Target, an LprI-like (lysozyme inhibitor) N-terminal domain-containing protein from Rhodobacterales: MKRASVLSVFLFGFCSQAYASDIAEDFYDKSYLQVEACFEIDPVQREQCVISGIQRCEKALEKVLFRNGLGSPGGGAVSPREYCNFIGLERADEHLNAVYNRILKQGPLIAHDETALPNLRSAQRLWLQFSSELCSEDNIVGWHAGGSGWGAVTAECTTRLSIQQAGHLERYFTISD

Starting design, a 70-residue minibinder: GMQKRFIERGEELLKSDDPFAVLSYFRALLMIYLFFVSIGSASEEFSEDVSRFVRFAASNPSLLLLSKKM

In silico complex, binder last:
């Protein structure tokens, strides 16, 4: 099997990644909706609900990819762990932004307190910087034994911090909605 | 899918004047975009959405100043 066979194997690998990605994108709505429901429950239980939903997403996507001949332990065309953690990241980010925007629109109870909103905006900017640095690949990679998949770790780290921050905002910056 | 979901969120956020929401979204967008690039599966529409946000951020001094203070 000459160079044509090597090229054919490479092209089949590339096509498998595109097909696997299409399958994962079609699967997305099932797992997005599972995680979405978590943001309607009590904030105390929200983080665990999301993490459990991500784990269910991983198992389900692994099965779908396996049934289509695209899954394998330790590797495949699309990592279920990474893909599902990015679902969590996307939804947690949207939730945090919705909570924050709602608080800004409501404003402080003392309508003429000109420092409350600037202070909150400043705190949230610092939180974004803190969470971005703490959960960055550059920071995290030094604490792990190596291997691939630290995109999933950074996404999970950011997701957890985002859920926690939204909970703090909800608890201490009262929203009637 | 995820790429389509981000395109829809991006369209809504370009109407917003909330600097945190834009910056937080852009962080998530970049992380997810790089994932899809790494597996060769970022759609043309998703790549155009990312480019639009990069241009929007680059052309908005308020967002650039806020981004640097982060």
């Amino acid at each position: 099997m000459k160079r044509a066979s090597v090229l054919s194997v490479f092209l089949f690998g590339f096509c498998s990644q595109a097909y696997a990605s299409d399958i994962a994108e079609d699967f997305y709505d099932k797992s997005y909706l599972q995680v979405e429901a978590c943001f309607e429950i009590d904030p105390v239980q929200r983080e665990q609900c999301v993490i459990s939903g991500i784990q269910r997403c991983e198992k389900a996507l692994e099965k779908v990819l396996f049934r289509n001949g695209l899954g394998s332990p330790g590797g495949g065309a699309v990592s279920p762990r990474e893909y599902c953690n990015f679902i969590g990241l996307e939804r947690a980010d949207e939730h945090l932004n919705a909570v924050y925007n709602r608080i800004l629109k409501q404003g402080p109870l003392i309508a003429h307190d000109e420092t409350a909103l600037p202070n909150l905006r400043s705190a949230q900017r610092l939180w974004l910087q803190f969470s971005s640095e703490l959960c960055s690949e550059d920071n995290i990679v030094g604490w792990h034994a190596g291997g691939s998949g630290w995109g999933a770790v950074t996404a999970e780290c950011t997701t957890r911090l985002s859920i926690q921050q939204a909970g703090h905002l909800e608890r201490y910056f009262t929203i009637s909605d | 899918g995820m790429q389509k979901r981000f395109i829809e969120r991006g369209e809504e956020l370009l109407k917003s004047d909330d600097p945190f929401a834009v910056l937080s979204y852009f962080r998530a967008l970049l992380m997810i975009y790089l994932f899809f690039v790494s597996i060769g599966s970022a759609s043309e529409e998703f790549s155009e959405d990312v480019s639009r946000f990069v241009r929007f951020a680059a052309s908005n001094p308020s967002l650039l100043l806020l981004s640097k203070k982060m």

The site is a mostly helical face of the target. It combines an acidic patch (Glu90, Asp93, Glu94) with two groups of aromatic and aliphatic residues, one around Tyr83 and Phe86 and the other around Tyr100, Trp127 and Leu128. The binder meets it mainly through its first two helices. All structures here are predicted, and every binding outcome is computed from them rather than measured.

Round 1 applies Arg9Pro to the starting design. Arg9, in binder helix 1, forms salt bridges with target Glu90 and Asp93, hydrogen-bonds to the Glu90 backbone and lies against Glu94. Computed binding goes down sharply, and the edit is dropped. The variant has no reliable placement on the target, probably because proline both removes the charge facing the acidic patch and disturbs the helix.

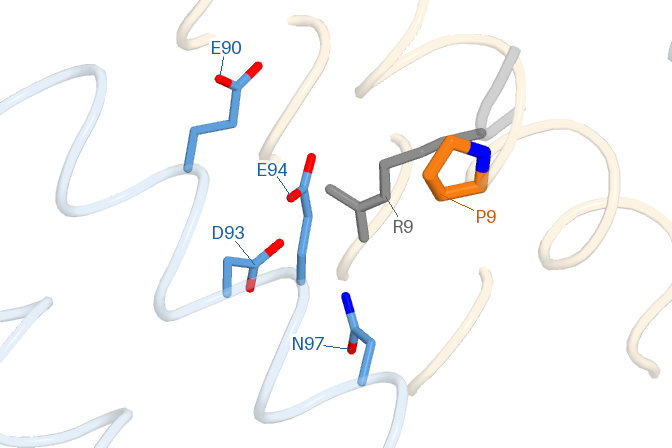
Arg9Pro is shown with the old side chain in gray, the new one in orange, and target Glu90, Asp93, Glu94 and Asn97 in blue. Throughout, dashed lines are the polar contacts of just the one model drawn; the text counts only contacts that most of the models share.

Round 2 tests Tyr25Ile in helix 2, where the tyrosine only grazes target Asp93 and Asn97. The variant scores far below the start. Isoleucine grazes the same pair, while binder Ser24 gains a hydrogen bond to target Asn97 and binder Arg5 loses one to target Tyr32. These small shifts do not explain so large a drop.

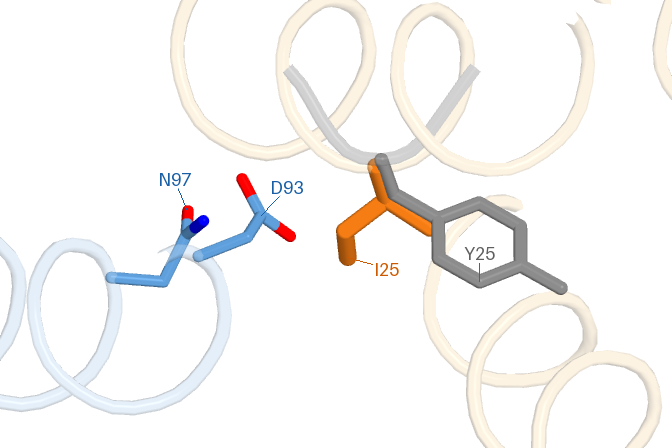
Tyr25Ile is shown beside target Asp93 and Asn97.

In round 3, Phe6Leu replaces a helix 1 ring that rests against target Glu90. Predicted affinity is higher, and this variant becomes the running best. Leucine keeps the same contact, so the cause is unclear, though a smaller aliphatic group may fit more easily beside the glutamate.

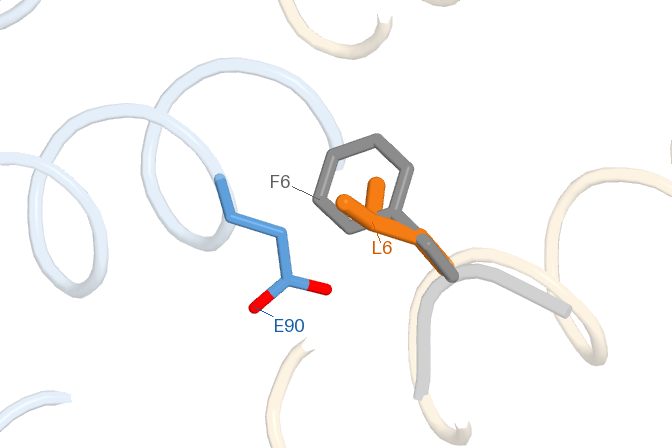
Phe6Leu is shown beside target Glu90.

Round 4 makes Ala57Val in helix 3, at a position with no persistent target contact. The result is a predicted gain, and the edit is carried forward with Phe6Leu. Valine also stays clear of the target, and binder Arg27 loses its packing against target Leu128. The contacts do not account for the gain, which might come from packing within the binder.

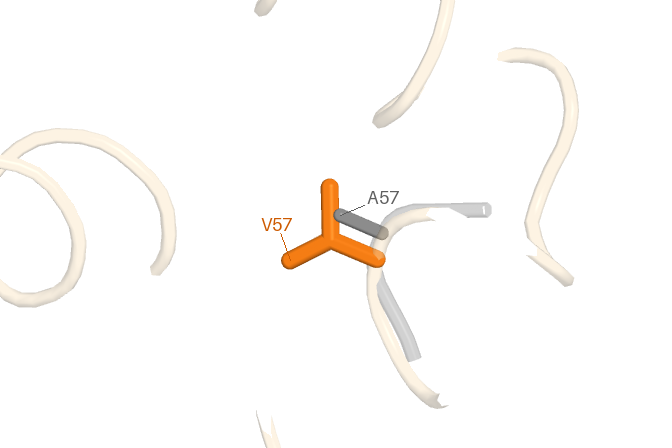
Ala57Val is shown with no target residue near enough to draw.

Round 5 tests Arg5Val in helix 1. The arginine lies against target Tyr28 and Tyr32, hydrogen-bonds to Tyr32 and forms salt bridges with Glu90 and Glu94, although the target's like-charged Arg91 is close. Predicted affinity is far lower than for the running best. No dependable bound arrangement emerges, plausibly because valine has neither the charge nor the reach for these contacts.

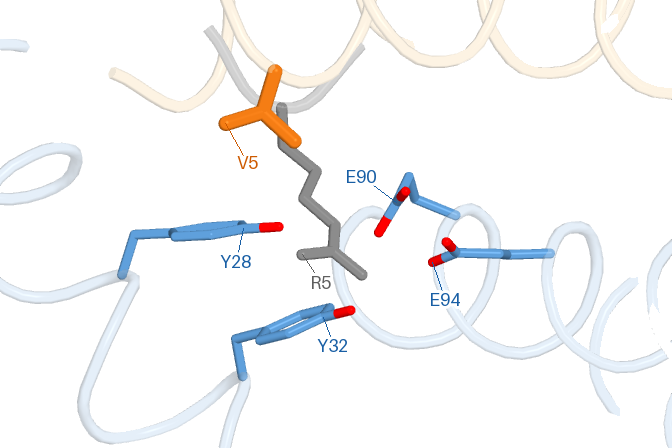
Arg5Val is laid onto the earlier design's pose, with target Tyr28, Tyr32, Glu90 and Glu94.

In round 6, Arg27Tyr changes a helix 2 residue that hydrogen-bonds to target Ser131 and Ser132. Computed binding goes down, so arginine stays. The tyrosine bonds to the backbone of target Ser132 and packs against Ser132 and Thr158. Elsewhere, binder Arg9 gains contact with target Asp93, but binder Arg5 loses its salt bridge to target Glu90, and binder Met31 loses target Phe86 and Ala155. The ring appears to be accommodated at the expense of other contacts.

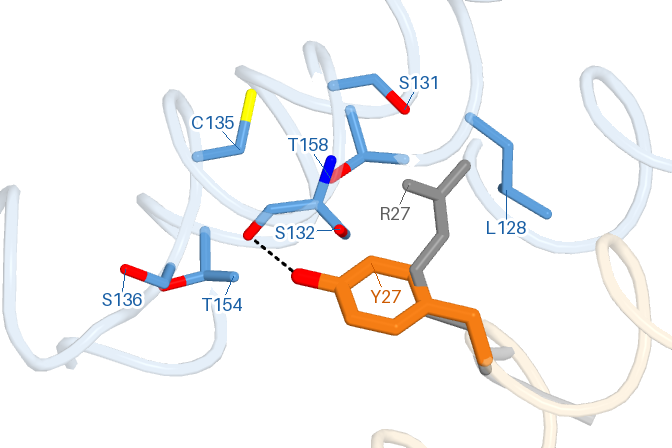
Arg27Tyr is shown among target residues including Ser131, Ser132 and Thr158.

Round 7 makes Ser24Leu in helix 2, where the serine hydrogen-bonds to target Asp93. A large predicted loss follows. Leucine touches target Asn97 and Leu128, but the Asp93 bond is gone, as is the bond from the binder's Ala21 backbone to Asn97. New contacts through binder Gly1, Met2 and Ser41 apparently cannot offset these losses.

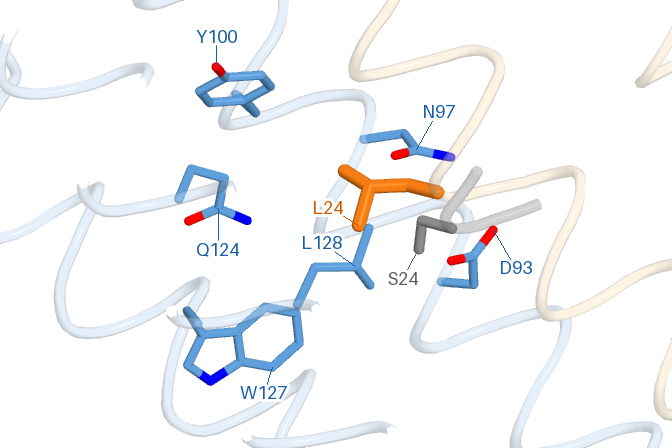
Ser24Leu is shown among target residues including Asp93, Asn97 and Leu128.

Round 8 tests Ile39Lys, at a helix 2 position that only brushes target Gln17, Ser21, Ala77 and Val78. Computed binding is essentially unchanged, and the edit is not kept. Lysine rests against target Ala77, binder Ser41 gains a hydrogen bond to target Ser21, and binder Arg5 loses its bond to target Tyr32. This peripheral position seems to tolerate either a hydrophobic or a charged side chain.

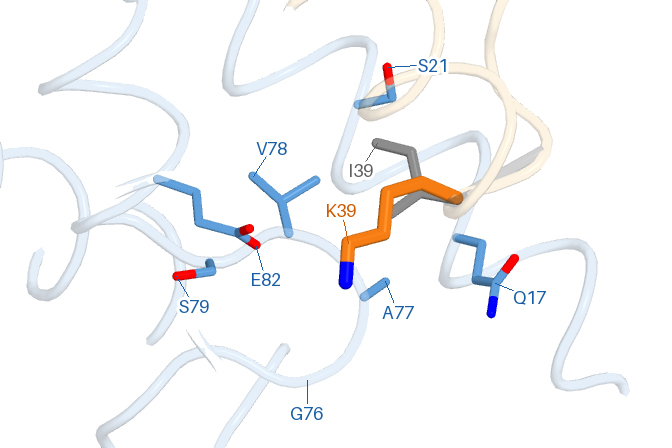
Ile39Lys is shown near target residues including Gln17, Ser21, Ala77 and Val78.

In round 9, Phe35Val replaces a helix 2 ring packed against target Glu82, Tyr83 and Phe86. The variant scores far below the running best. Valine reaches only Phe86, and binder Met31 loses its own contact with that residue. A large side chain is probably needed to cover this aromatic patch.

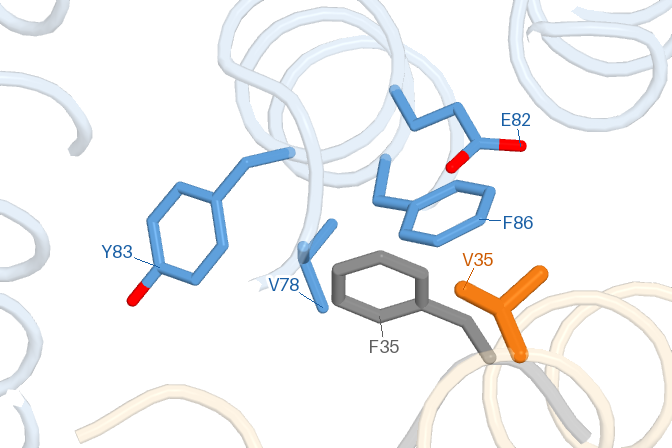
Phe35Val is shown with target Val78, Glu82, Tyr83 and Phe86.

Round 10 makes Phe36Ile at the neighbouring position, which contacts target Glu25 and Tyr83. Predicted affinity is much lower. Isoleucine holds no lasting contact with the target, suggesting that hydrophobicity without the length and flat face of the ring is not enough.

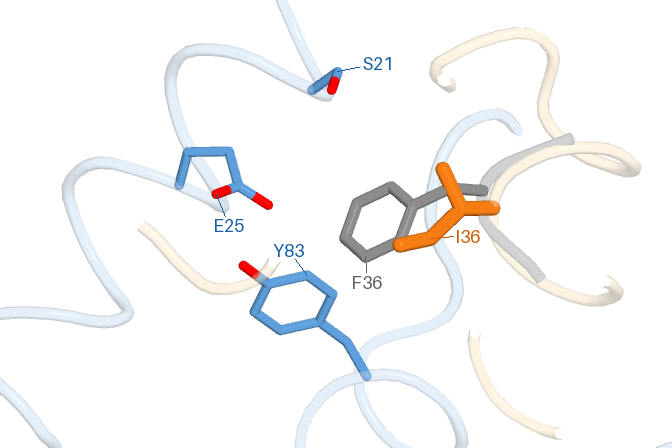
Phe36Ile is shown with target Ser21, Glu25 and Tyr83.

Round 11 tests Asp18Asn in the loop before helix 2. The aspartate lies against target Tyr100 and forms a salt bridge with target Arg121. Computed binding goes down steeply. The binder adopts a different pose, in which Asn18 merely skims target Asn97. Because the two side chains are close in size, the lost charge is the likely cause.

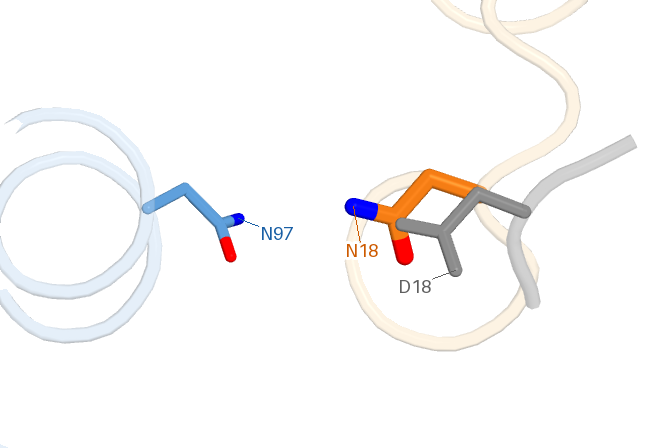
Asp18Asn is shown near target Asn97, with the old binder laid onto the new pose.

In round 12, Arg9Glu reverses the charge of the residue that pairs with target Glu90 and Asp93 and touches Glu94. The predicted loss is large. As with proline, the binder cannot be placed with confidence. Glutamate suits a helix but should be repelled by the acidic patch, so both variants point to a need for positive charge here.

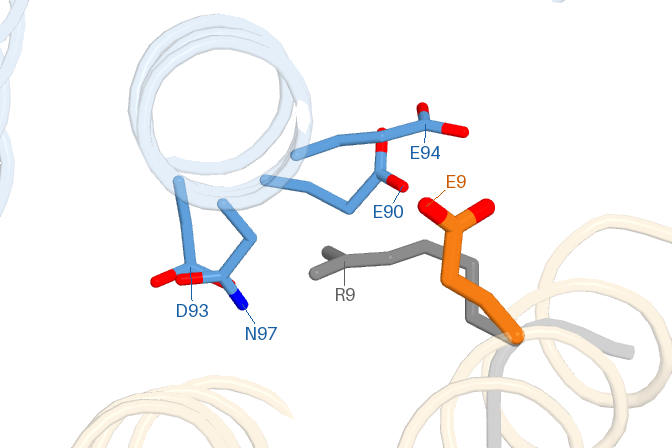
Arg9Glu is laid onto the earlier design's pose, with target Glu90, Asp93, Glu94 and Asn97.

Round 13 makes Ser24Ala, removing the hydroxyl that bonds to target Asp93. This variant scores far below the running best and has no well-defined pose. Alanine adds no bulk, which suggests that the hydrogen bond itself matters.

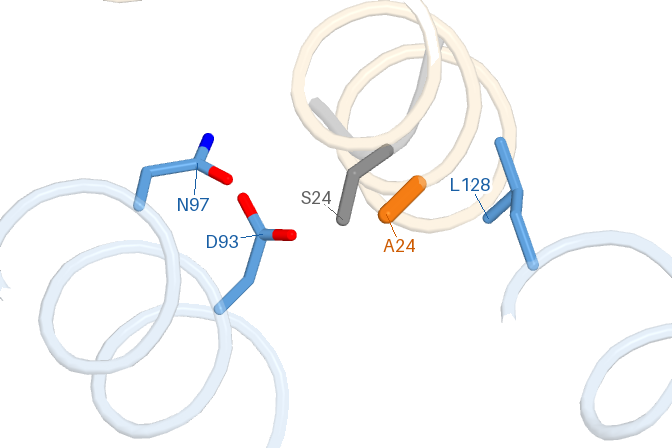
Ser24Ala is laid onto the earlier design's pose, with target Asp93, Asn97 and Leu128.

Round 14 tests Ser24Gln, putting a longer polar group in place of the serine bonded to target Asp93. Predicted affinity is far lower, and the binder's placement is again uncertain. Glutamine can donate hydrogen bonds but is probably too long for this one. With leucine and alanine, it implies that the position needs a side chain both small and polar.

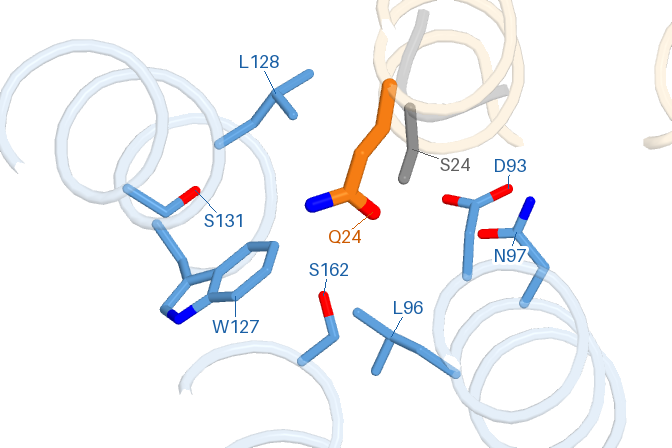
Ser24Gln is laid onto the earlier design's pose, among target residues including Asp93, Leu96, Asn97 and Trp127.

In round 15, Lys69Leu alters a helix 4 residue that leans on target Gln129. The variant scores about level with the running best, and lysine is retained. Leucine makes the same contact, which therefore seems not to depend on charge.

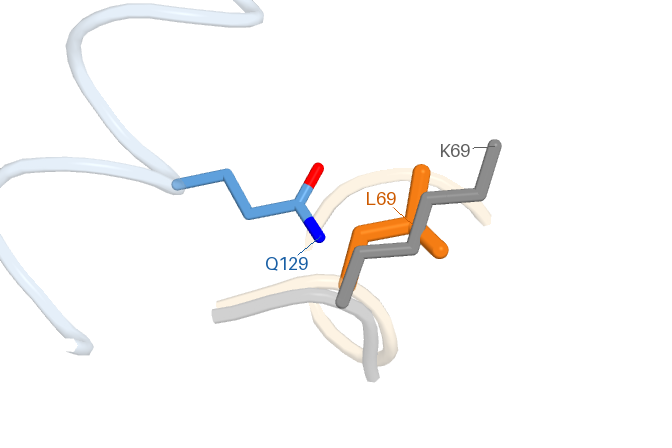
Lys69Leu is shown beside target Gln129.

Round 16 makes Ala21Leu in helix 2, where the alanine's backbone hydrogen-bonds to target Asn97. Computed binding goes up, and the edit joins the running best. Leucine preserves that bond and adds packing against target Asn97, Tyr100 and Asn101. Binder Asp18 gains a hydrogen bond to target Tyr100 and contact with Leu104, and binder Met2 picks up target Ile87. The larger side chain likely fills open space and steadies the adjacent loop.

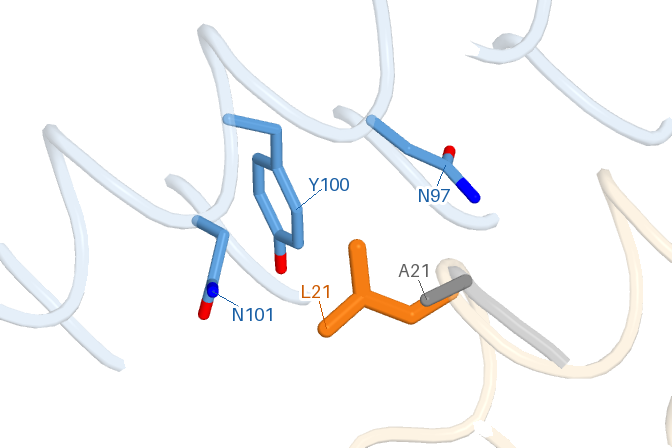
Ala21Leu is shown with target Asn97, Tyr100 and Asn101.

Round 17 tests Arg5Ile. In the running best, this arginine contacts target Tyr28 and pairs with Glu90 and Glu94, close to Arg91. The edit brings a large predicted loss and is dropped. The pose shifts, isoleucine makes no stable target contact, and binder Met2, Gln3 and Arg9 lose interactions with target Ile87, Glu25 and Glu90, respectively. As with valine, a branched hydrophobic residue seems unable to hold helix 1 against the acidic patch.

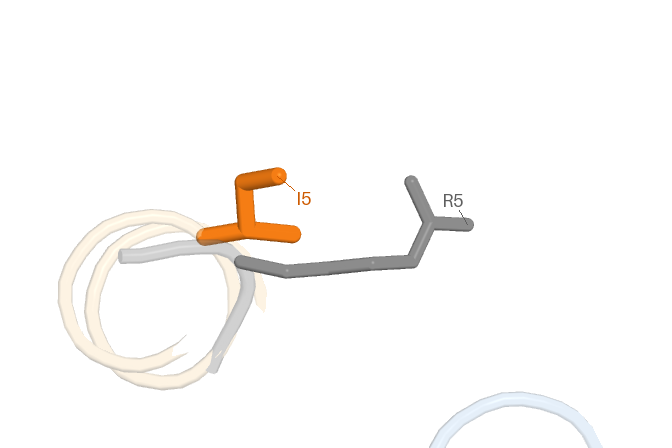
Arg5Ile is shown with the old binder laid onto the new pose and no target residue near enough to draw.

The best design overall is Phe6Leu/Ala21Leu/Ala57Val, which scores far above the start and has a confidently predicted interface.

Its sequence is: GMQKRLIERGEELLKSDDPFLVLSYFRALLMIYLFFVSIGSASEEFSEDVSRFVRFVASNPSLLLLSKKM

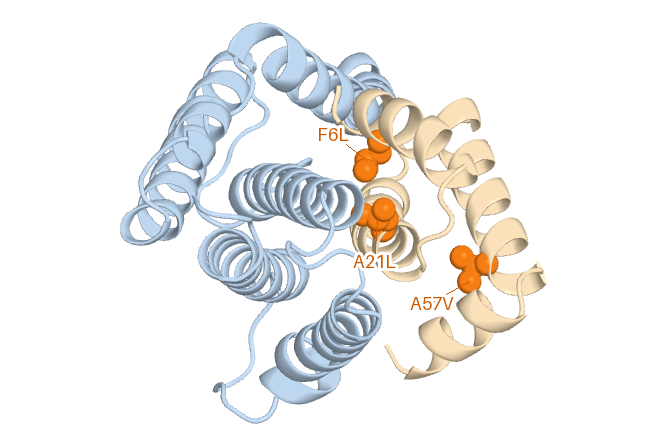
The final complex is shown with the target in pale blue, the binder in pale orange and the side chains that differ from the start as orange spheres.

For this target, the predictions favor arginines at binder positions 5 and 9, facing the target's Glu90, Asp93 and Glu94, and an aspartate at 18, opposite target Arg121. They favor a small hydrogen-bonding serine at 24 for target Asp93, and arginine over tyrosine at 27 for target Ser131 and Ser132. Phenylalanines at 35 and 36 cover the surface around target Tyr83, while leucine at 21 extends the packing around target Tyr100. Binder Met2, Phe20 and Met31 also lie against the target's hydrophobic patches, although no round tests them.

Leucine at 6, tyrosine at 25 and valine at 57 are preferred for reasons the contacts leave open, and positions 39 and 69 tolerate the substitutions tried. The predictions argue against removing or reversing the paired charges, shrinking the rings at 35 and 36, and enlarging Ser24 or taking away its hydroxyl.